Designing a Minibinder for a DUF1232 Domain-Containing Protein

The surface this binder covers is mostly helical, with loops along its edges, and it mixes leucines and aromatic side chains with lysines and arginines. It belongs to a DUF1232 domain-containing protein from Verrucomicrobiota. All structures and binding outcomes here are computational predictions, and none is measured in an assay.

Target sequence: MTAPMTAPQKRPGASGPSVPQTLDHYLSANHRDDIVGTLEYLERGSALVTPDAIQGLRRLRPALQAKIARIDSSDHLRQRLDLLALYFDEACRDGTTGTPPHCDVTFALLYFLKGFDRIPDSVPEIGLLDDALIVQTVLQRHATTLRAHWLRQRRSWPAEL

Starting binder: SSEILYEILKFIFKQVFKNVKKGISREESRKIVKKAVKKKFGDEWNDSDDDKFNLMFLPSWPFLTIGDDDDYADDDVDDLFNIFLVLFLLYLQQ

Predicted starting complex, target first:
Amino acid sequence: MTAPMTAPQKRPGASGPSVPQTLDHYLSANHRDDIVGTLEYLERGSALVTPDAIQGLRRLRPALQAKIARIDSSDHLRQRLDLLALYFDEACRDGTTGTPPHCDVTFALLYFLKGFDRIPDSVPEIGLLDDALIVQTVLQRHATTLRAHWLRQRRSWPAEL
Amino acid sequence: SSEILYEILKFIFKQVFKNVKKGISREESRKIVKKAVKKKFGDEWNDSDDDKFNLMFLPSWPFLTIGDDDDYADDDVDDLFNIFLVLFLLYLQQ
């Protein structure tokens, strides 16, 4: 009784399974392939980042910083989020928004701020696991671009990301 | 049109945000918001749109638990909606 799985809804409208059954199916599938699907999830989410979402995150930047600051400053996730947030700010000021690196960074940050929590709240340390995977994926994909940006800003790239 | 859908989703999100901040239960919020949507958008909202409405109130939907995070001010709601829309569309595409 506790976890009915239904076929995914393939068509728009009301003729398929109930809405709770349809969405429950999508959420359950995401939990089963978290590692393998992280890159695909990032790519699909990044493609949906709009100018309005970017401006929304800019205005919510203080709330983002407050949430990042709750993570211990020696934590690798904290250091990576600080790096991505700085890149986000500077790309917005430079007017170089909408590029693949910027959209990926924007998605990772908005996911951290208000993203769907795939891990139950009863295990808070694990509740940041999806955040860490998405952030690591962005860094792996764009390391060259981000390092070049750091060099242009006359900053040292952190040794232990 | 897509503009009408956008305005309906934005209205729903704002109503839910207000209800969550007031501590209104999910089921009461669903009833309140459904009535408000039909009142404001009755000409654009038909019976087949009820399934789209119900997607916003699934128990596992994270934005219906906004109160678990830091206190967001009422003037943050438009910015929160713009972020929410990315995640909502992503899940609808799966």

The binder has 94 residues and initially meets the target mainly through its fourth helix and the loop before it. Each candidate is built from the best design so far, called the working design, and compared with it.

1. Variant D51G gives a large loss in predicted affinity. Binder Asp51, in helix 3, has no lasting contact with the target, and the glycine variant cannot be placed reliably. The contacts do not explain the loss, though glycine's flexibility may destabilize the helix.

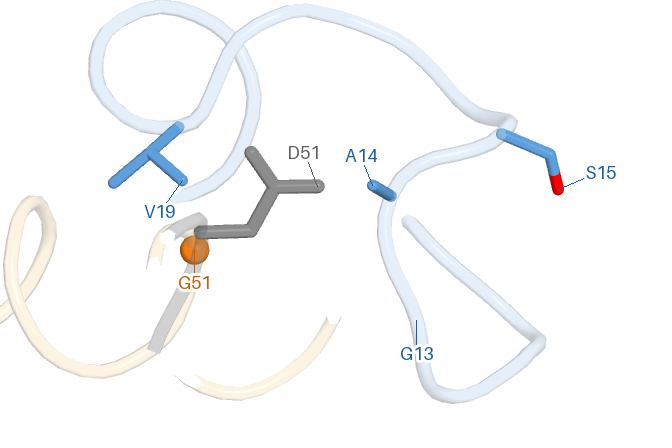
D51G near target Gly13, Ala14, Ser15 and Val19, with the old side chain gray, the new one orange and the target's residues blue. Each close-up shows one of several predicted models, with close polar atoms joined by dashes; some don't hold up in repeat predictions, and the text doesn't count them.

2. With I83V introduced, the binder's predicted affinity falls. Binder Ile83, in helix 4, rests against target Leu57 and Leu110, while the valine variant has no dependable docked position. Valine keeps the branched, nonpolar character but is one carbon shorter, so it probably fills the space between these leucines less well.

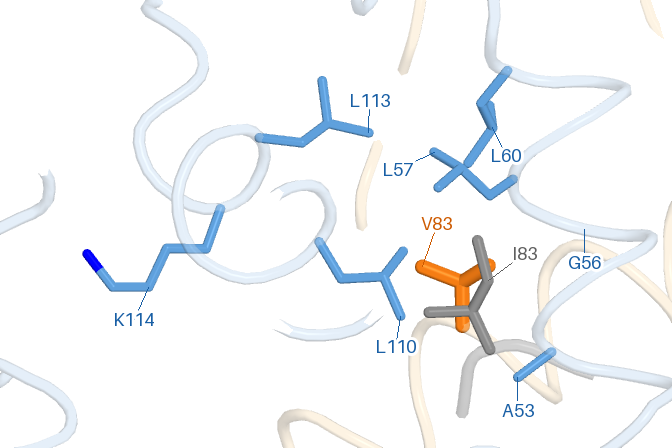
I83V among target Leu57, Leu60 and Leu110.

3. L58I/L87V, when placed in the working design, shifts predicted binding sharply for the worse. Binder Leu58 in helix 3 touches target Pro20, and Leu87 in helix 4 lies against target Phe107 and Leu110. The variant's placement is uncertain. Both new residues branch close to the backbone, which suits helices less well, and valine also has less reach. Either substitution could be responsible.

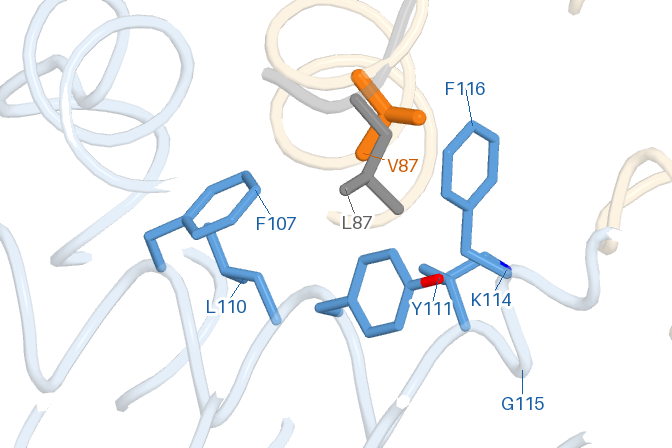
L87V beside target Phe107, Leu110 and Phe116.

4. Judged against the working design, L80I confers greatly diminished predicted binding. Binder Leu80, in helix 4, contacts target Leu60 and Lys114, and with isoleucine no convincing complex emerges. The two side chains are isomers, so the likely issue is shape: moving the branch toward the backbone may spoil the fit.

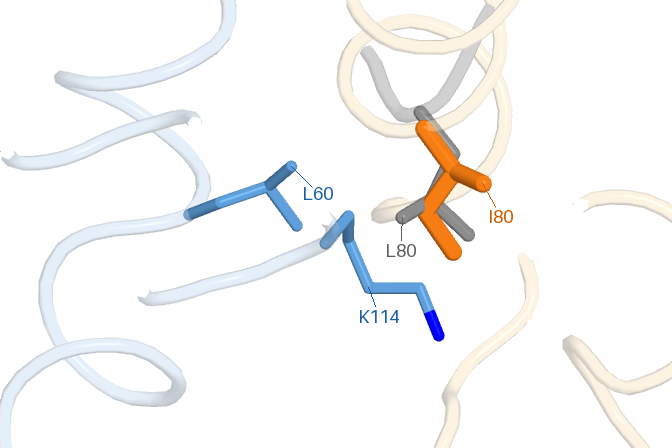
L80I with target Leu60 and Lys114.

5. Variant S2A/G67D gives a gain in predicted affinity. Binder Ser2, in helix 1, has no stable target contact, whereas Ala2 nestles against target Pro20, Gln21 and Asp24. Loop position 67 has no steady partner before or after. The binder shifts its position, bringing Leu5 to target Asp24 and Tyr6 to target Val19 and Pro20. Alanine favors helices and may help seat helix 1, but the two effects cannot be separated. Both substitutions enter the working design.

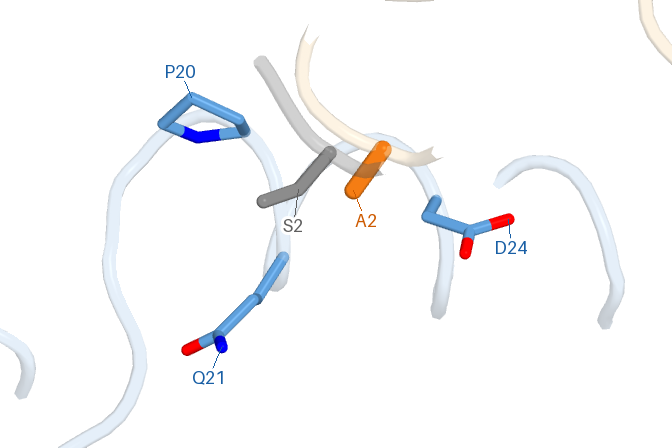
S2A beside target Pro20, Gln21 and Asp24.

6. With E3Q introduced, predicted affinity drops steeply. Binder Glu3, in helix 1, only grazes target Pro20, and the glutamine variant cannot be docked with confidence. So light a contact does not account for the result. One possibility is that the negative charge stabilizes the start of the helix.

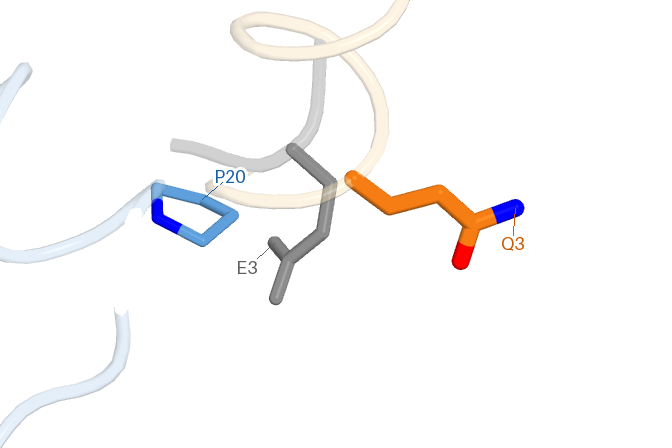
E3Q next to target Pro20.

7. L55M/D79Y, placed in the working design, moves predicted binding strongly in the unfavorable direction. Binder Leu55, in helix 3, touches target Leu27. Binder Asp79, in helix 4, lies along target Gly56, Arg59 and Leu60 and forms a salt bridge with the arginine. No reliable arrangement is found for the variant. Tyrosine cannot supply that charge pair, a plausible cost, although the more flexible methionine may also contribute.

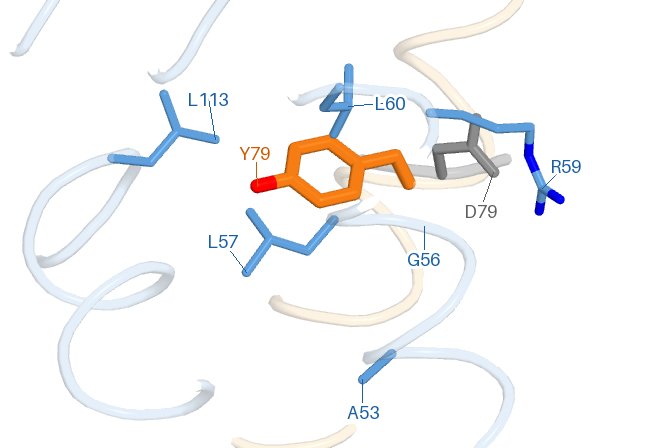
D79Y with target Gly56, Arg59 and Leu60.

8. Compared with the working design, P59G confers greatly improved predicted binding. Binder Pro59, in helix 3, has no persistent target contact, and Gly59 merely brushes target Phe116. The larger changes are elsewhere. Binder Phe63 now leans on target Lys114 and makes a backbone hydrogen bond to it. Meanwhile binder Thr65 loses its backbone hydrogen bond to that lysine, Leu80 loses contact with it, and Met56 leaves target Leu27. Removing proline's rigid ring probably lets this segment settle into a better fit. P59G is carried forward.

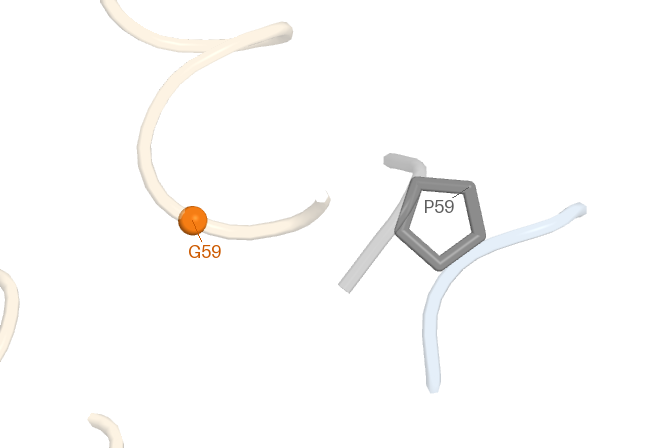
P59G, with no target residue near enough to be drawn.

9. Variant I32L/D76Q comes out near parity in predicted affinity. Binder position 32, in helix 2, makes no regular target contact with either side chain. In helix 4, Gln76 meets target Leu60 just as Asp76 does. A leucine offers no charge to pair with, which may be why the neutral amide serves about equally well. Neither substitution is kept.

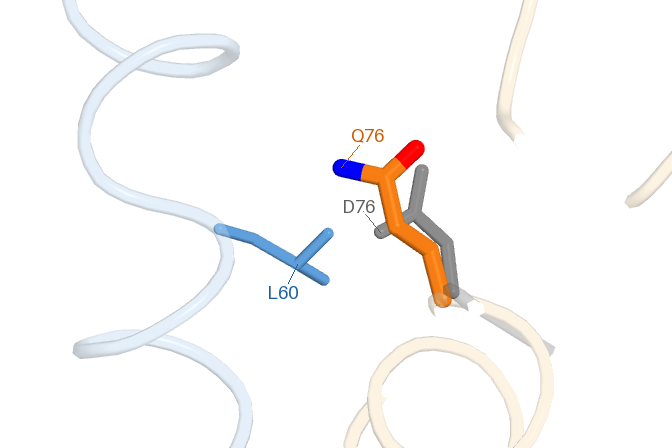
D76Q beside target Leu60.

10. With L58F/D67W introduced, predicted affinity falls a long way. Binder position 58 now has no consistent target contact, as leucine or as phenylalanine. Binder Asp67, however, forms salt bridges with target Lys67 and Arg118 in the current working design. Trp67 trades these for nonpolar contacts with target Ala63 and Leu113, and binder Gln94 loses touch with target Ile35. The lost charge pairs are a likely cause, but Phe58 could also disturb the binder's fold.

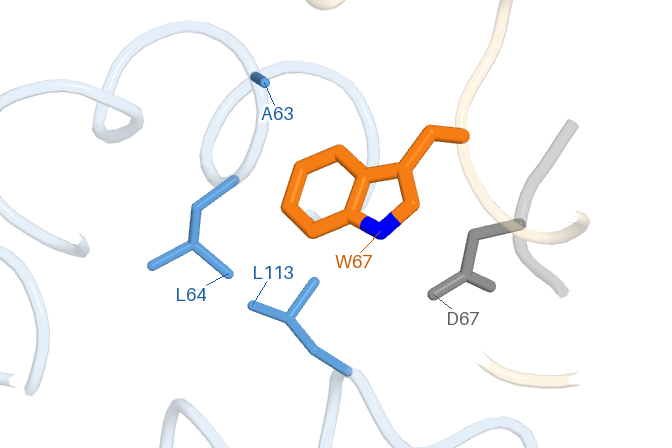
D67W with target Ala63, Leu64 and Leu113.

11. D71N, when placed in the working design, leaves predicted binding about where it was. Neither Asp71 nor Asn71 in the binder's loop engages the target steadily. This charge has no partner across the interface and appears dispensable. The working design keeps Asp71.

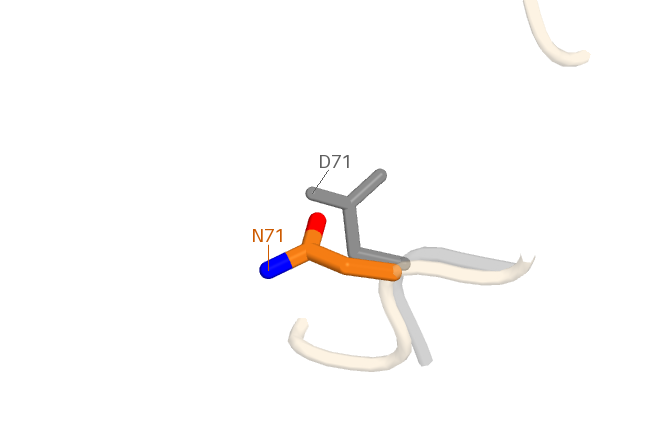
D71N, with no target residue within drawing range.

12. Judged against the working design, I66A confers essentially no change in predicted binding. Binder Ile66, in the same loop, skims target Lys114, Arg118 and Ile119, and alanine retains only a faint contact with Arg118. Such glancing contacts seem to add little. The substitution is not adopted.

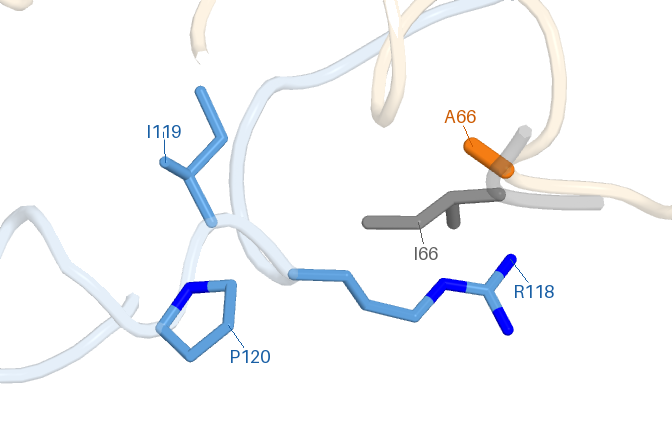
I66A near target Arg118, Ile119 and Pro120.

13. Variant Y72V gives a large loss in predicted affinity. Binder Tyr72 reaches from the loop to target Leu60 and Ala63, while valine holds no contact with the target. A new contact between binder Ile83 and target Gly56 does not compensate. The aromatic ring probably supplies the length and breadth needed to cover this nonpolar patch.

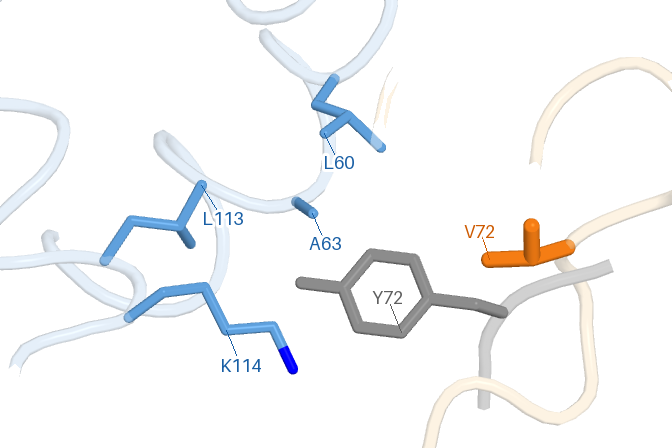
Y72V with target Leu60 and Ala63.

14. With L5Y/D79W introduced, predicted affinity declines. In binder helix 1, Leu5 touches target Asp24, whereas Tyr5 touches Leu27. Binder Trp79 keeps the contacts with target Gly56, Arg59 and Leu60 and adds Gln55, but loses the salt bridge. Elsewhere, binder Ala2 leaves target Pro20 and Asp24, Glu3 settles against Pro20, and Ile83 exchanges target Leu57 for Gly56. Both aromatics tried at position 79 accompany predicted losses, suggesting that the charge matters, but neither is tested alone.

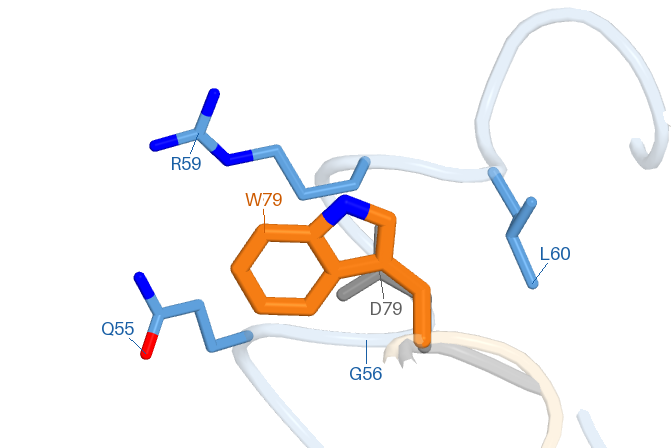
D79W against target Gln55, Gly56, Arg59 and Leu60.

15. R26K/I66V, placed in the working design, leaves predicted binding roughly unchanged. Binder position 26, in helix 2, stays positive and without a steady target partner. Binder Val66 lightly touches target Lys114 and Phe116, in place of isoleucine's faint contacts with Lys114, Arg118 and Ile119, and binder Gln94 gains a contact with target Val123. As with alanine, position 66 appears to tolerate a smaller side chain. Neither substitution is retained.

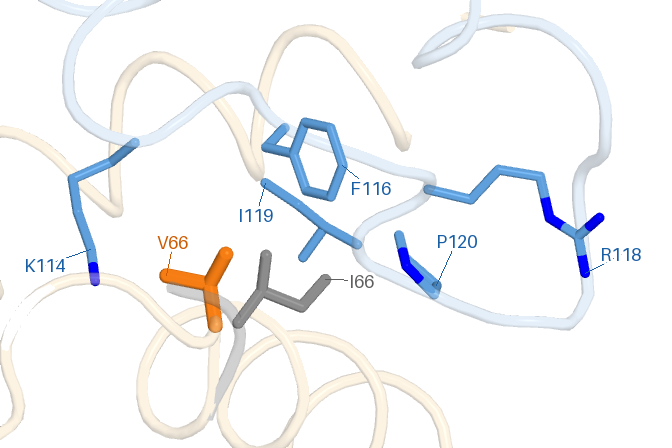
I66V near target Lys114, Phe116, Arg118 and Ile119.

16. Relative to the working design, L92F confers diminished predicted binding. Binder Leu92, near the end of helix 4, sits against both target Tyr26 and Leu27. Phenylalanine keeps only Tyr26, although binder Ile66 gains a contact with target Phe116. The flat ring presumably fits this spot less well than a branched aliphatic side chain.

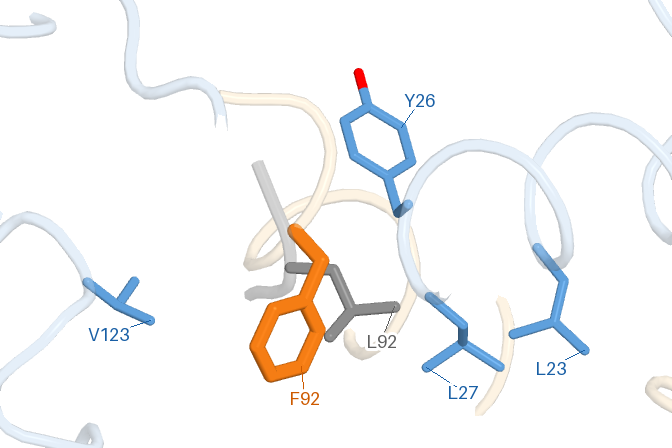
L92F beside target Leu23, Tyr26 and Leu27.

The best design overall is candidate 8, carrying S2A/P59G/G67D. It is predicted to bind far better than the starting binder, and its interface is modelled with confidence.

Final binder: SAEILYEILKFIFKQVFKNVKKGISREESRKIVKKAVKKKFGDEWNDSDDDKFNLMFLGSWPFLTIDDDDDYADDDVDDLFNIFLVLFLLYLQQ

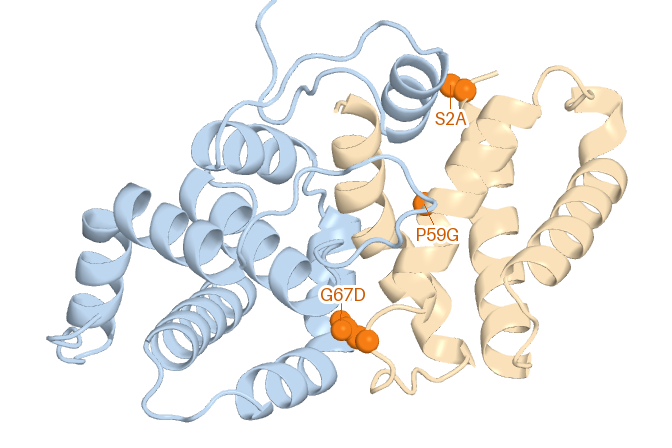
The whole final complex, with the target pale blue, the binder pale orange and the side chains that differ from the start as orange spheres.

For this target, the predictions favor a closely fitted nonpolar face on binder helix 4. Single substitutions support Leu80 against target Leu60, Ile83 against Leu57 and Leu110, and Leu92 against Tyr26 and Leu27. Binder Val86, Leu87, Leu89 and Leu90 extend that face, though none is varied alone. In the preceding loop, Tyr72 is favored for covering target Leu60 and Ala63.

Around this core, the modelled interface pairs acids with the target's basic residues: binder Asp67 with Lys67 and Arg118, Asp69 with Arg70, and Asp79 with Arg59. The evidence for these is contacts and paired substitutions only. The predictions also favor glycine over proline at binder position 59, with Phe63 meeting target Lys114, and a small Ala2 near target Pro20, introduced together with Asp67.

The changes to avoid, by these predictions, are shortening or reshaping the fitted nonpolar side chains and, less certainly, swapping salt-bridging aspartates for aromatics. Binder Glu3 and Asp51 are also best kept despite making little or no contact when tested. Positions 26, 32, 66, 71 and 76 tolerate the substitutions tried, with no predicted gain.